# Nanobody design against HypA

The target is the hydrogenase maturation factor HypA from Deferribacterales.

Target sequence: MHEVGIAQNILDIAVESALNNKAEIINKIHVKIGRLAAVENDALLFAFDALKEGTIAANALLKIEDIPIKGRCTDCKHEDFYDEMFFSCKKCGSYKVELLTGEELNITEIEVD

Starting nanobody (VHH), numbered sequentially along the chain: DVQLVESGGGLVQPGGSLRLSCAASGRTISTYTMGWFRQAPGKAREFVVAITRSGSTFDAVSLEGRFTISRDNAKNTVYLQINSLRPEDTAVYYCASGLIEYDPDGYKSSTIDYWGQGTLVTVSS

Predicted starting complex, target first:
């Protein structure tokens, strides 16, 4: 399932980054996950906890910041938050809405010893 | 007191199928992520498959979809269906439960905090 693959990628990136900075232990990994990233947080967290054994992240916590969907209408410039992927501007009804946030899937911080 | 009790292990032939059960007490399984792990002799314990609170399932990519988790909330029981059994599937199979926590900064994190004692599956050669 794609959450397991994502968890493995996060782990690999974090371990590589920590080793490149000569760290020996990872304590926390902070990630941003947008609502449009199609990632179930519970699945990602569980998979990470299962995969981290035997690595320098074995005692690390994966911390998720949920990022909402924010859009800007290119016709009327109105910015708003949306609950779902297919939407139109809440002010003018235009379908020309540019996504500002909601597709994030990236590590933002790695805390090491 | 939380207890997870696995059952259903035994000797099976290659290519066969087996269904394992994990009866939970002290924790309502529908409100936790529940998973199956296995440990072959001389090897580290490895992740097999899990089911989230919402009912979504995810498995280890290397297992080629041969392992299916399901649950019966009325019986507070999680199941593992193992198909197309191979000798390398010989292992002790463990049920596990994950707790979702918020830390002081408001972030979500998870910990696998309860494990069963295991049930042995042996695939004949």

All structures and effects on binding described here are computed, not measured.

## 1. D103V

Compared with the starting design, D103V is predicted to diminish binding. In the binder's CDR3, D103 packs against target K63 and forms a salt bridge with it. Valine cannot pair with the lysine's positive charge, which probably explains the loss, although the mutant has no reliable pose to confirm this. The edit is dropped.

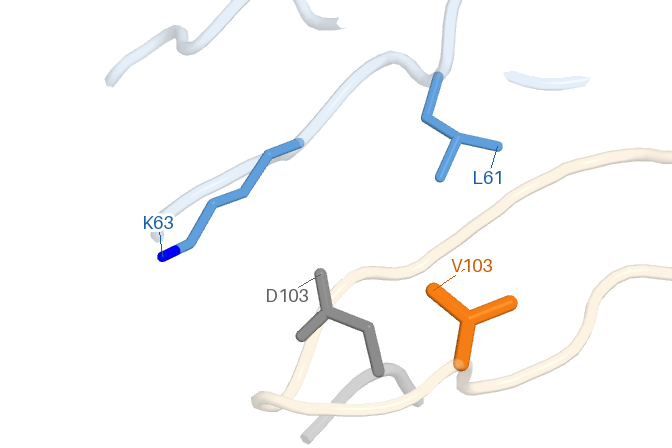
D103V beside target L61 and K63, with the old side chain in gray, the new one in orange and target residues in blue. Only one of the repeated predictions is pictured each time, with dashes for its possible hydrogen bonds; some don't hold up in repeat predictions, and the text doesn't count them.

## 2. T33K

With T33K, predicted binding is greatly reduced, and the starting design stays. The binder's T33, in CDR1, rests against the ring of target F46. The mutant's placement is uncertain, but a long, charged lysine is plausibly a poor substitute for a compact threonine beside an aromatic side chain.

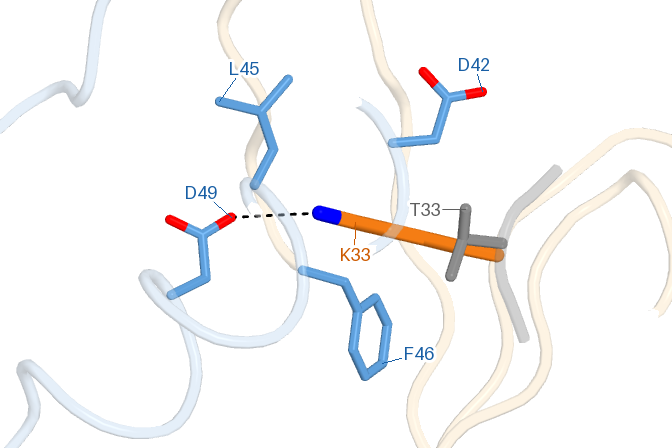
T33K with target D42, L45, F46 and D49.

## 3. F58M

F58M is expected to hurt binding and is not kept. From CDR2, the binder's F58 covers a nonpolar patch formed by target V4, A43, F46 and A47. Methionine is also hydrophobic, yet gives no dependable model of the complex. The patch may need the flat, rigid face of a ring.

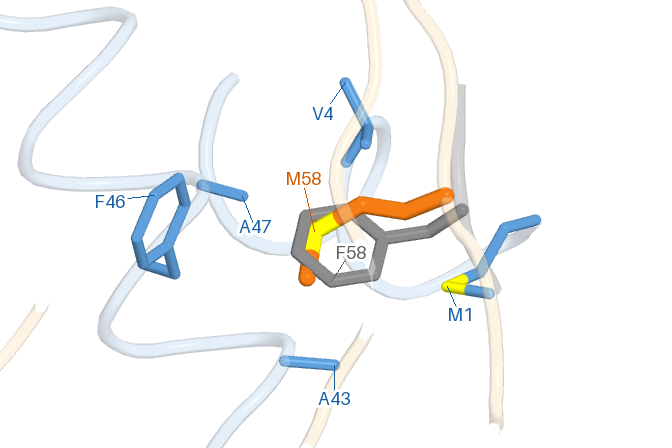
F58M with target M1, V4, A43, F46 and A47.

## 4. I112P

I112P sharply reduces predicted binding and is discarded. The binder's I112, in CDR3, packs against target F46 and D49, and its backbone hydrogen-bonds to D49. Proline lacks an amide hydrogen and restricts the loop's shape, so it could disturb both interactions. Without a trustworthy pose, this remains an inference.

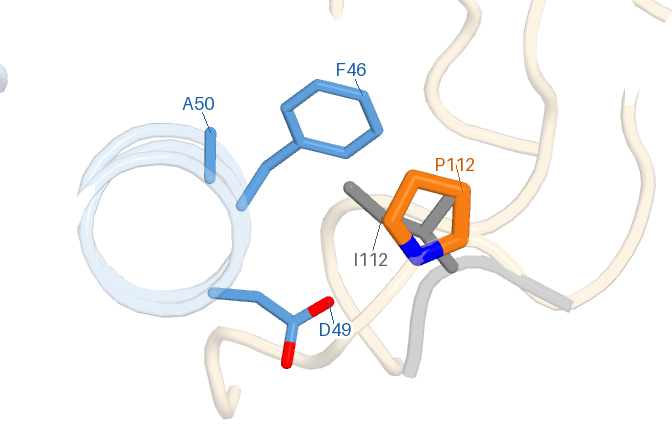
I112P, overlaid on the earlier design's pose, with target F46, D49 and A50.

## 5. R53F/D105V/S110T

Together, R53F/D105V/S110T are predicted to diminish binding, and none is retained. In the starting binder, R53 of CDR2 forms a salt bridge with target D42. In CDR3, S110 lies against target L45, while D105 has no persistent partner on the target. Losing the salt bridge is a plausible cause, but the mutant's pose is unresolved and the edits cannot be judged separately.

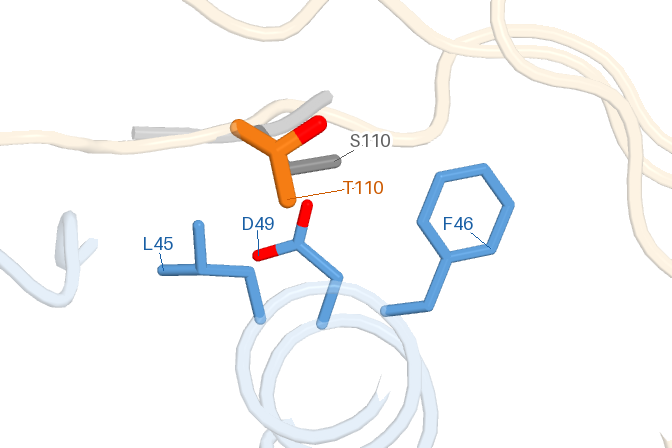
S110T with target L45, F46 and D49.

## 6. G35T/D103K/S110K

For G35T/D103K/S110K, predicted binding falls steeply, leaving the starting design in place. The binder's G35, in CDR1, only grazes target F46, and threonine adds bulk there. D103K turns the partner of target K63 into a like charge, and S110K puts a long, charged chain where serine meets target L45. Any of these could contribute, and no reliable complex emerges to distinguish them.

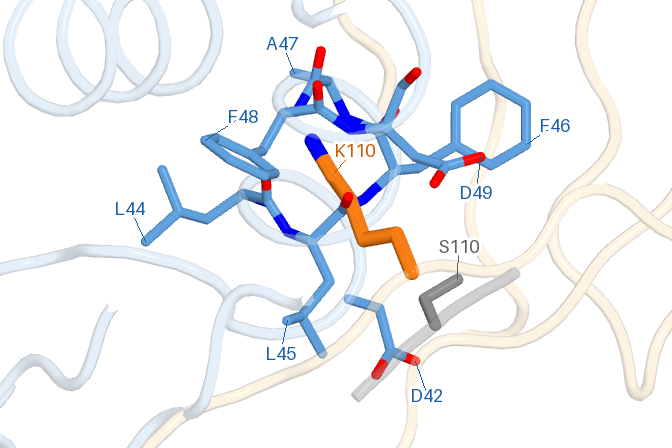
S110K, overlaid on the earlier design's pose, with target D42, L45, F46 and D49.

## 7. S109Y

S109Y is predicted to boost binding. The binder's S109, in CDR3, only brushes target L45 and L62, whereas tyrosine packs against L61 and K63 on a target strand. Its ring probably suits the leucine and the hydrocarbon portion of the lysine. The neighbouring binder residue K108 also gains a salt bridge with target D42 and contact with L45, so part of the benefit may be indirect. This mutant becomes the best design so far.

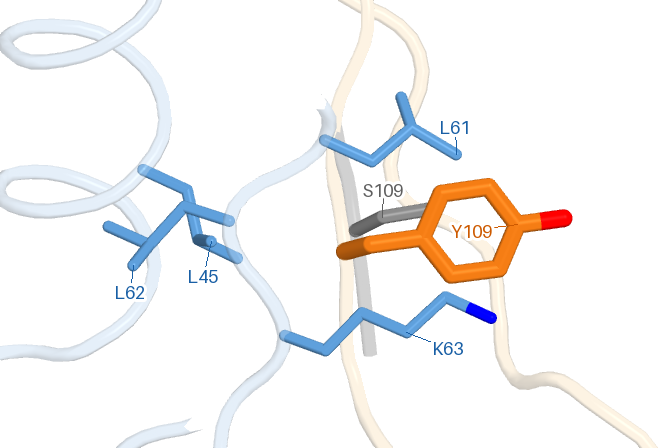
S109Y with target L45, L61, L62 and K63.

## 8. F58D/K108W/T111E

Adding F58D/K108W/T111E is expected to hurt binding badly, so all are set aside. F58D replaces the binder's ring over target A43, F46 and A47 with a charge. K108W removes the salt bridge to target D42 from a residue that also touches N41 and L45 and shares a backbone hydrogen bond with I64. The binder's T111 makes a backbone hydrogen bond to target D49, which a glutamate might repel. The mutant cannot be placed with confidence, and each edit's share is unknown.

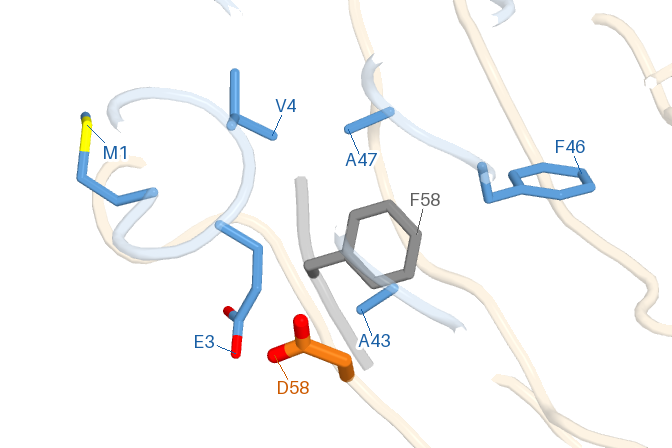
F58D with target V4, A43, F46 and A47.

## 9. Y107L

With Y107L, predicted binding is greatly improved over the best design so far. At this CDR3 position, tyrosine and leucine both pack against the same strand residues of the target: H30, K63, I64 and E65. The contacts therefore do not explain the gain, though the smaller, branched side chain may fit more snugly. Y107L is carried forward with S109Y.

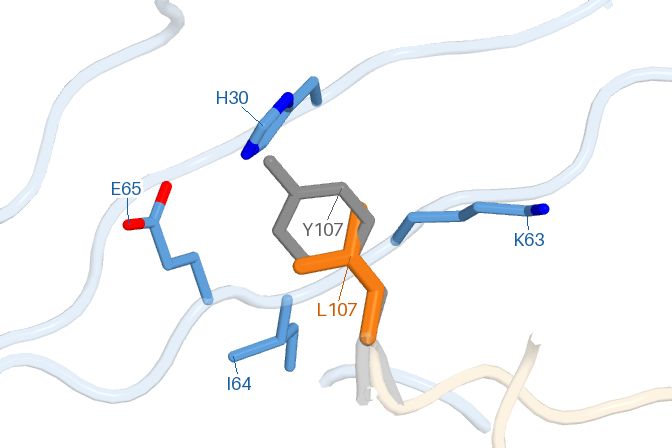
Y107L with target H30, K63, I64 and E65.

## 10. I100F

I100F is predicted to diminish binding substantially and is not adopted. The binder's I100, in CDR3, packs against target D42. Phenylalanine keeps that contact and reaches target L45 as well, so added contact is no guarantee of a better design. The ring may crowd the loop or shield the aspartate from water.

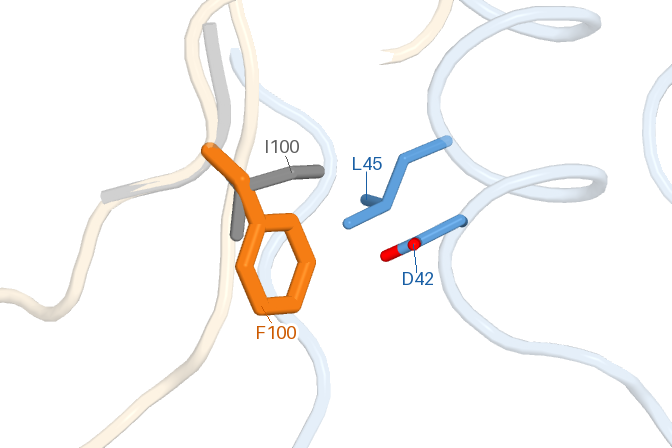
I100F with target D42 and L45.

## 11. F58Y

Predicted binding is much reduced by F58Y, and phenylalanine stays. The edit only adds a hydroxyl to the binder's ring over target A43, F46 and A47, yet no credible pose results. The hydroxyl may lack room or a hydrogen-bond partner. Taken with F58M, this suggests that the site favors a ring that is entirely nonpolar.

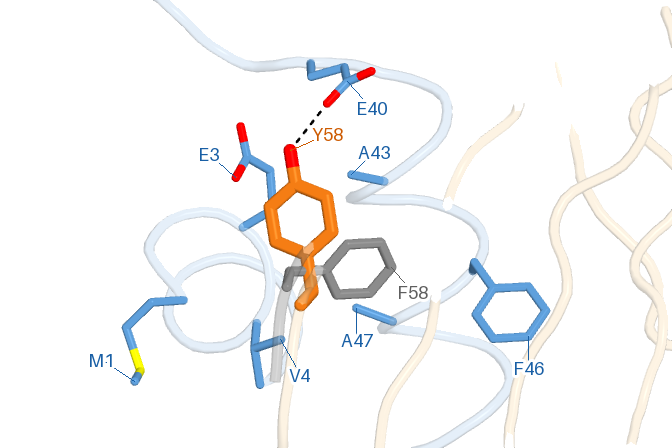
F58Y with target V4, E40, A43, F46 and A47.

## 12. G35R/A50F/T111I

The combination G35R/A50F/T111I is expected to hurt binding severely and is rejected. The new R35 packs against target F46 and forms a salt bridge with D49. In CDR2, the binder's A50 touches target F46, and phenylalanine extends that contact to M1 and A47. T111I gives up light contact with target D49 and L61, while binder I100 gains target L45. However, the binder's framework residues F37 and F47 both lose target F46, and F37 also loses target A50. The added bulk probably displaces this aromatic cluster, though no single edit can be blamed.

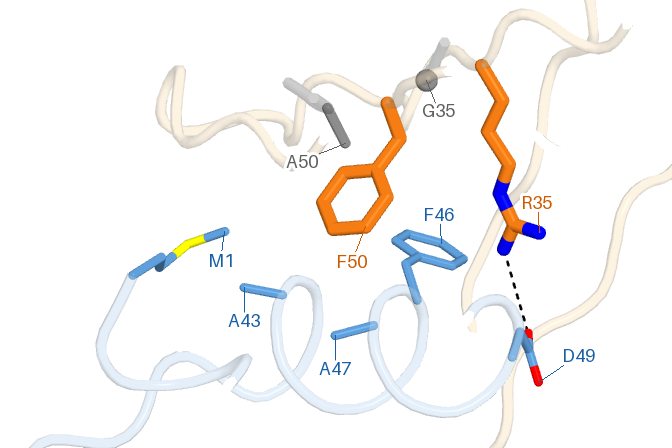
A50F and G35R with target M1, A43, F46, A47 and D49.

## 13. G98A/I100V/K108L

G98A/I100V/K108L, all in CDR3, is expected to help binding. The methyl of the binder's A98 packs against target F46, which glycine scarcely reaches. V100 draws back from target D42, touching it and L45 only lightly. L108 gives up the salt bridge with target D42 and the contact with N41, but keeps the packing on L45 and the backbone hydrogen bond with I64. Better nonpolar packing may outweigh the lost charge pair, although the credit cannot be divided. All three edits join the best design so far.

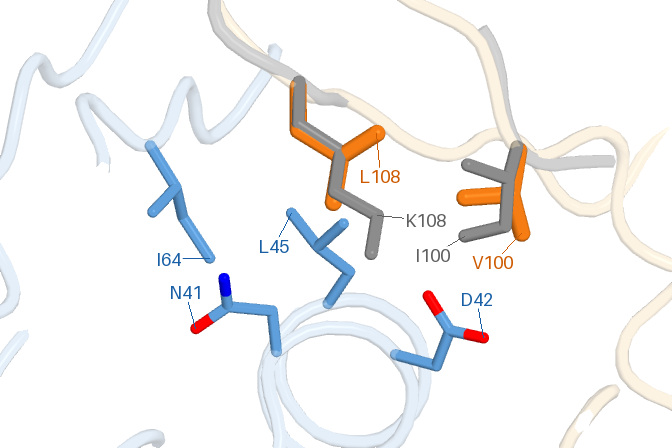
K108L and I100V with target N41, D42, L45 and I64.

## 14. T52V

T52V leaves predicted binding essentially unchanged, so threonine is kept. The binder's T52, in CDR2, hydrogen-bonds to target E40 and packs against E40, D42 and A43. Valine, similar in shape, loses E40 but holds D42 and A43, while binder F58 picks up target V4. The hydrogen bond seems dispensable, perhaps because binder S54 and S56 still engage E40.

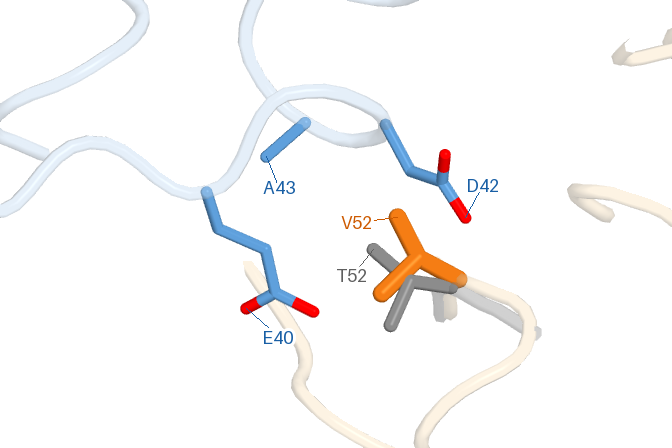
T52V with target E40, D42 and A43.

## 15. T52Y/A98W/L107Y

With T52Y/A98W/L107Y, predicted binding is heavily reduced, and the mutant is abandoned. The binder's Y52 leaves target E40 and D42 to lie against A43 and F46, and W98 reaches target D49 as well as F46. Binder F37, F47 and A50 all lose target F46, while F37 gains target E53 and F58 gains target V4 and A50. This suggests that the large rings shift the interface. L107Y also reverses an earlier gain and loses target H30, so the damage may have several sources.

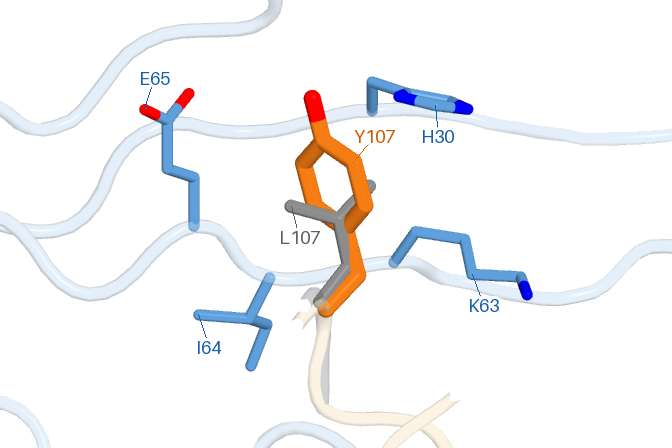
L107Y with target H30, K63, I64 and E65.

## 16. T52I/V100D/I112K

T52I/V100D/I112K is predicted to diminish binding greatly and is not carried forward. The binder's I52 still packs against target E40, D42 and A43, but T52's hydrogen bond to E40 is gone, as are those from binder S54 and S56. D100 touches target L45 while placing a negative charge near D42. K112 has no lasting contact where isoleucine held target F46 and D49. Binder F58 gains target V4, but S110 loses L45 and binder D113 comes close to the like-charged D49. Repulsion and lost anchoring probably both contribute.

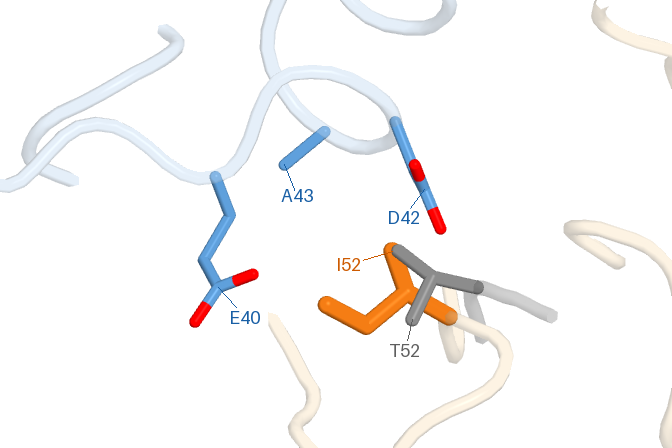
T52I with target E40, D42 and A43.

## 17. G35A

G35A causes a large drop in predicted binding, and glycine stays. The added methyl packs against target F46, and binder V100 gains contact with D42. However, binder F37 loses target A50, and I112 loses its packing on D49. Even a methyl seems enough to unsettle the neighbours, consistent with the poor predictions for the mutants carrying threonine or arginine here.

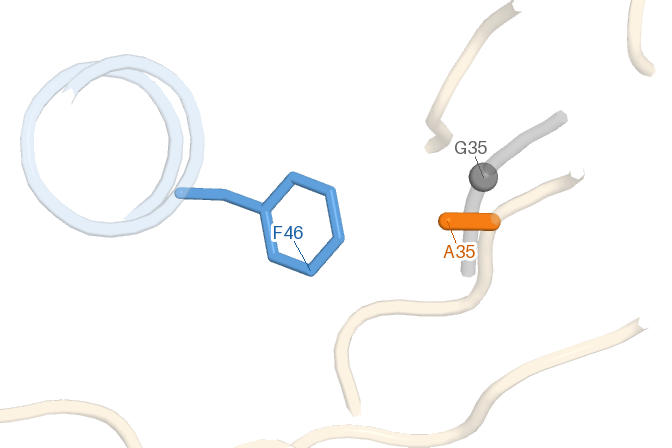
G35A with target F46.

## What the target wants from a binder

The best design overall is mutant 13, which carries G98A/I100V/Y107L/K108L/S109Y. Its interface is modelled with confidence, and its predicted binding is greatly improved over the start.

Final sequence: DVQLVESGGGLVQPGGSLRLSCAASGRTISTYTMGWFRQAPGKAREFVVAITRSGSTFDAVSLEGRFTISRDNAKNTVYLQINSLRPEDTAVYYCASALVEYDPDGLLYSTIDYWGQGTLVTVSS

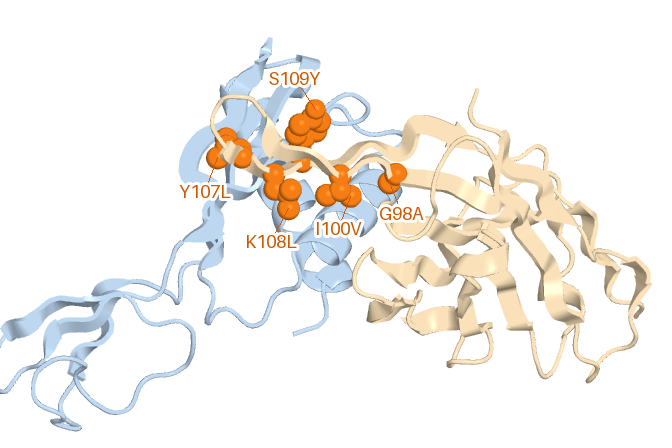
The final complex, with the target in pale blue, the binder in pale orange and side chains that differ from the start as orange spheres.

The predictions favor a close, largely nonpolar enclosure of the target's helical F46, formed by binder T33, F37, F47, A50, F58, A98 and I112. They favor phenylalanine at binder position 58, glycine at 35, small residues at 33, 50 and 98, and isoleucine with its backbone hydrogen bond at 112.

Along the target strand from L61 to E65, the predictions favor leucine at binder position 107, tyrosine at 109 and aspartate at 103, opposite K63. Leucine serves at 108, covering target L45 beside binder S110 and keeping the backbone link to I64. At the target's acidic E40 and D42, the best design retains hydrogen bonds from binder T52, S54 and S56 and a salt bridge from R53, although valine is tolerated at 52. A modest aliphatic side chain suits position 100.

The predictions weigh against crowding target F46, adding a hydroxyl or charge at binder position 58, and placing a ring at 100 or proline at 112. Like charges near target D42, D49 or K63 also appear unfavorable, though they arise only in mutants with several edits.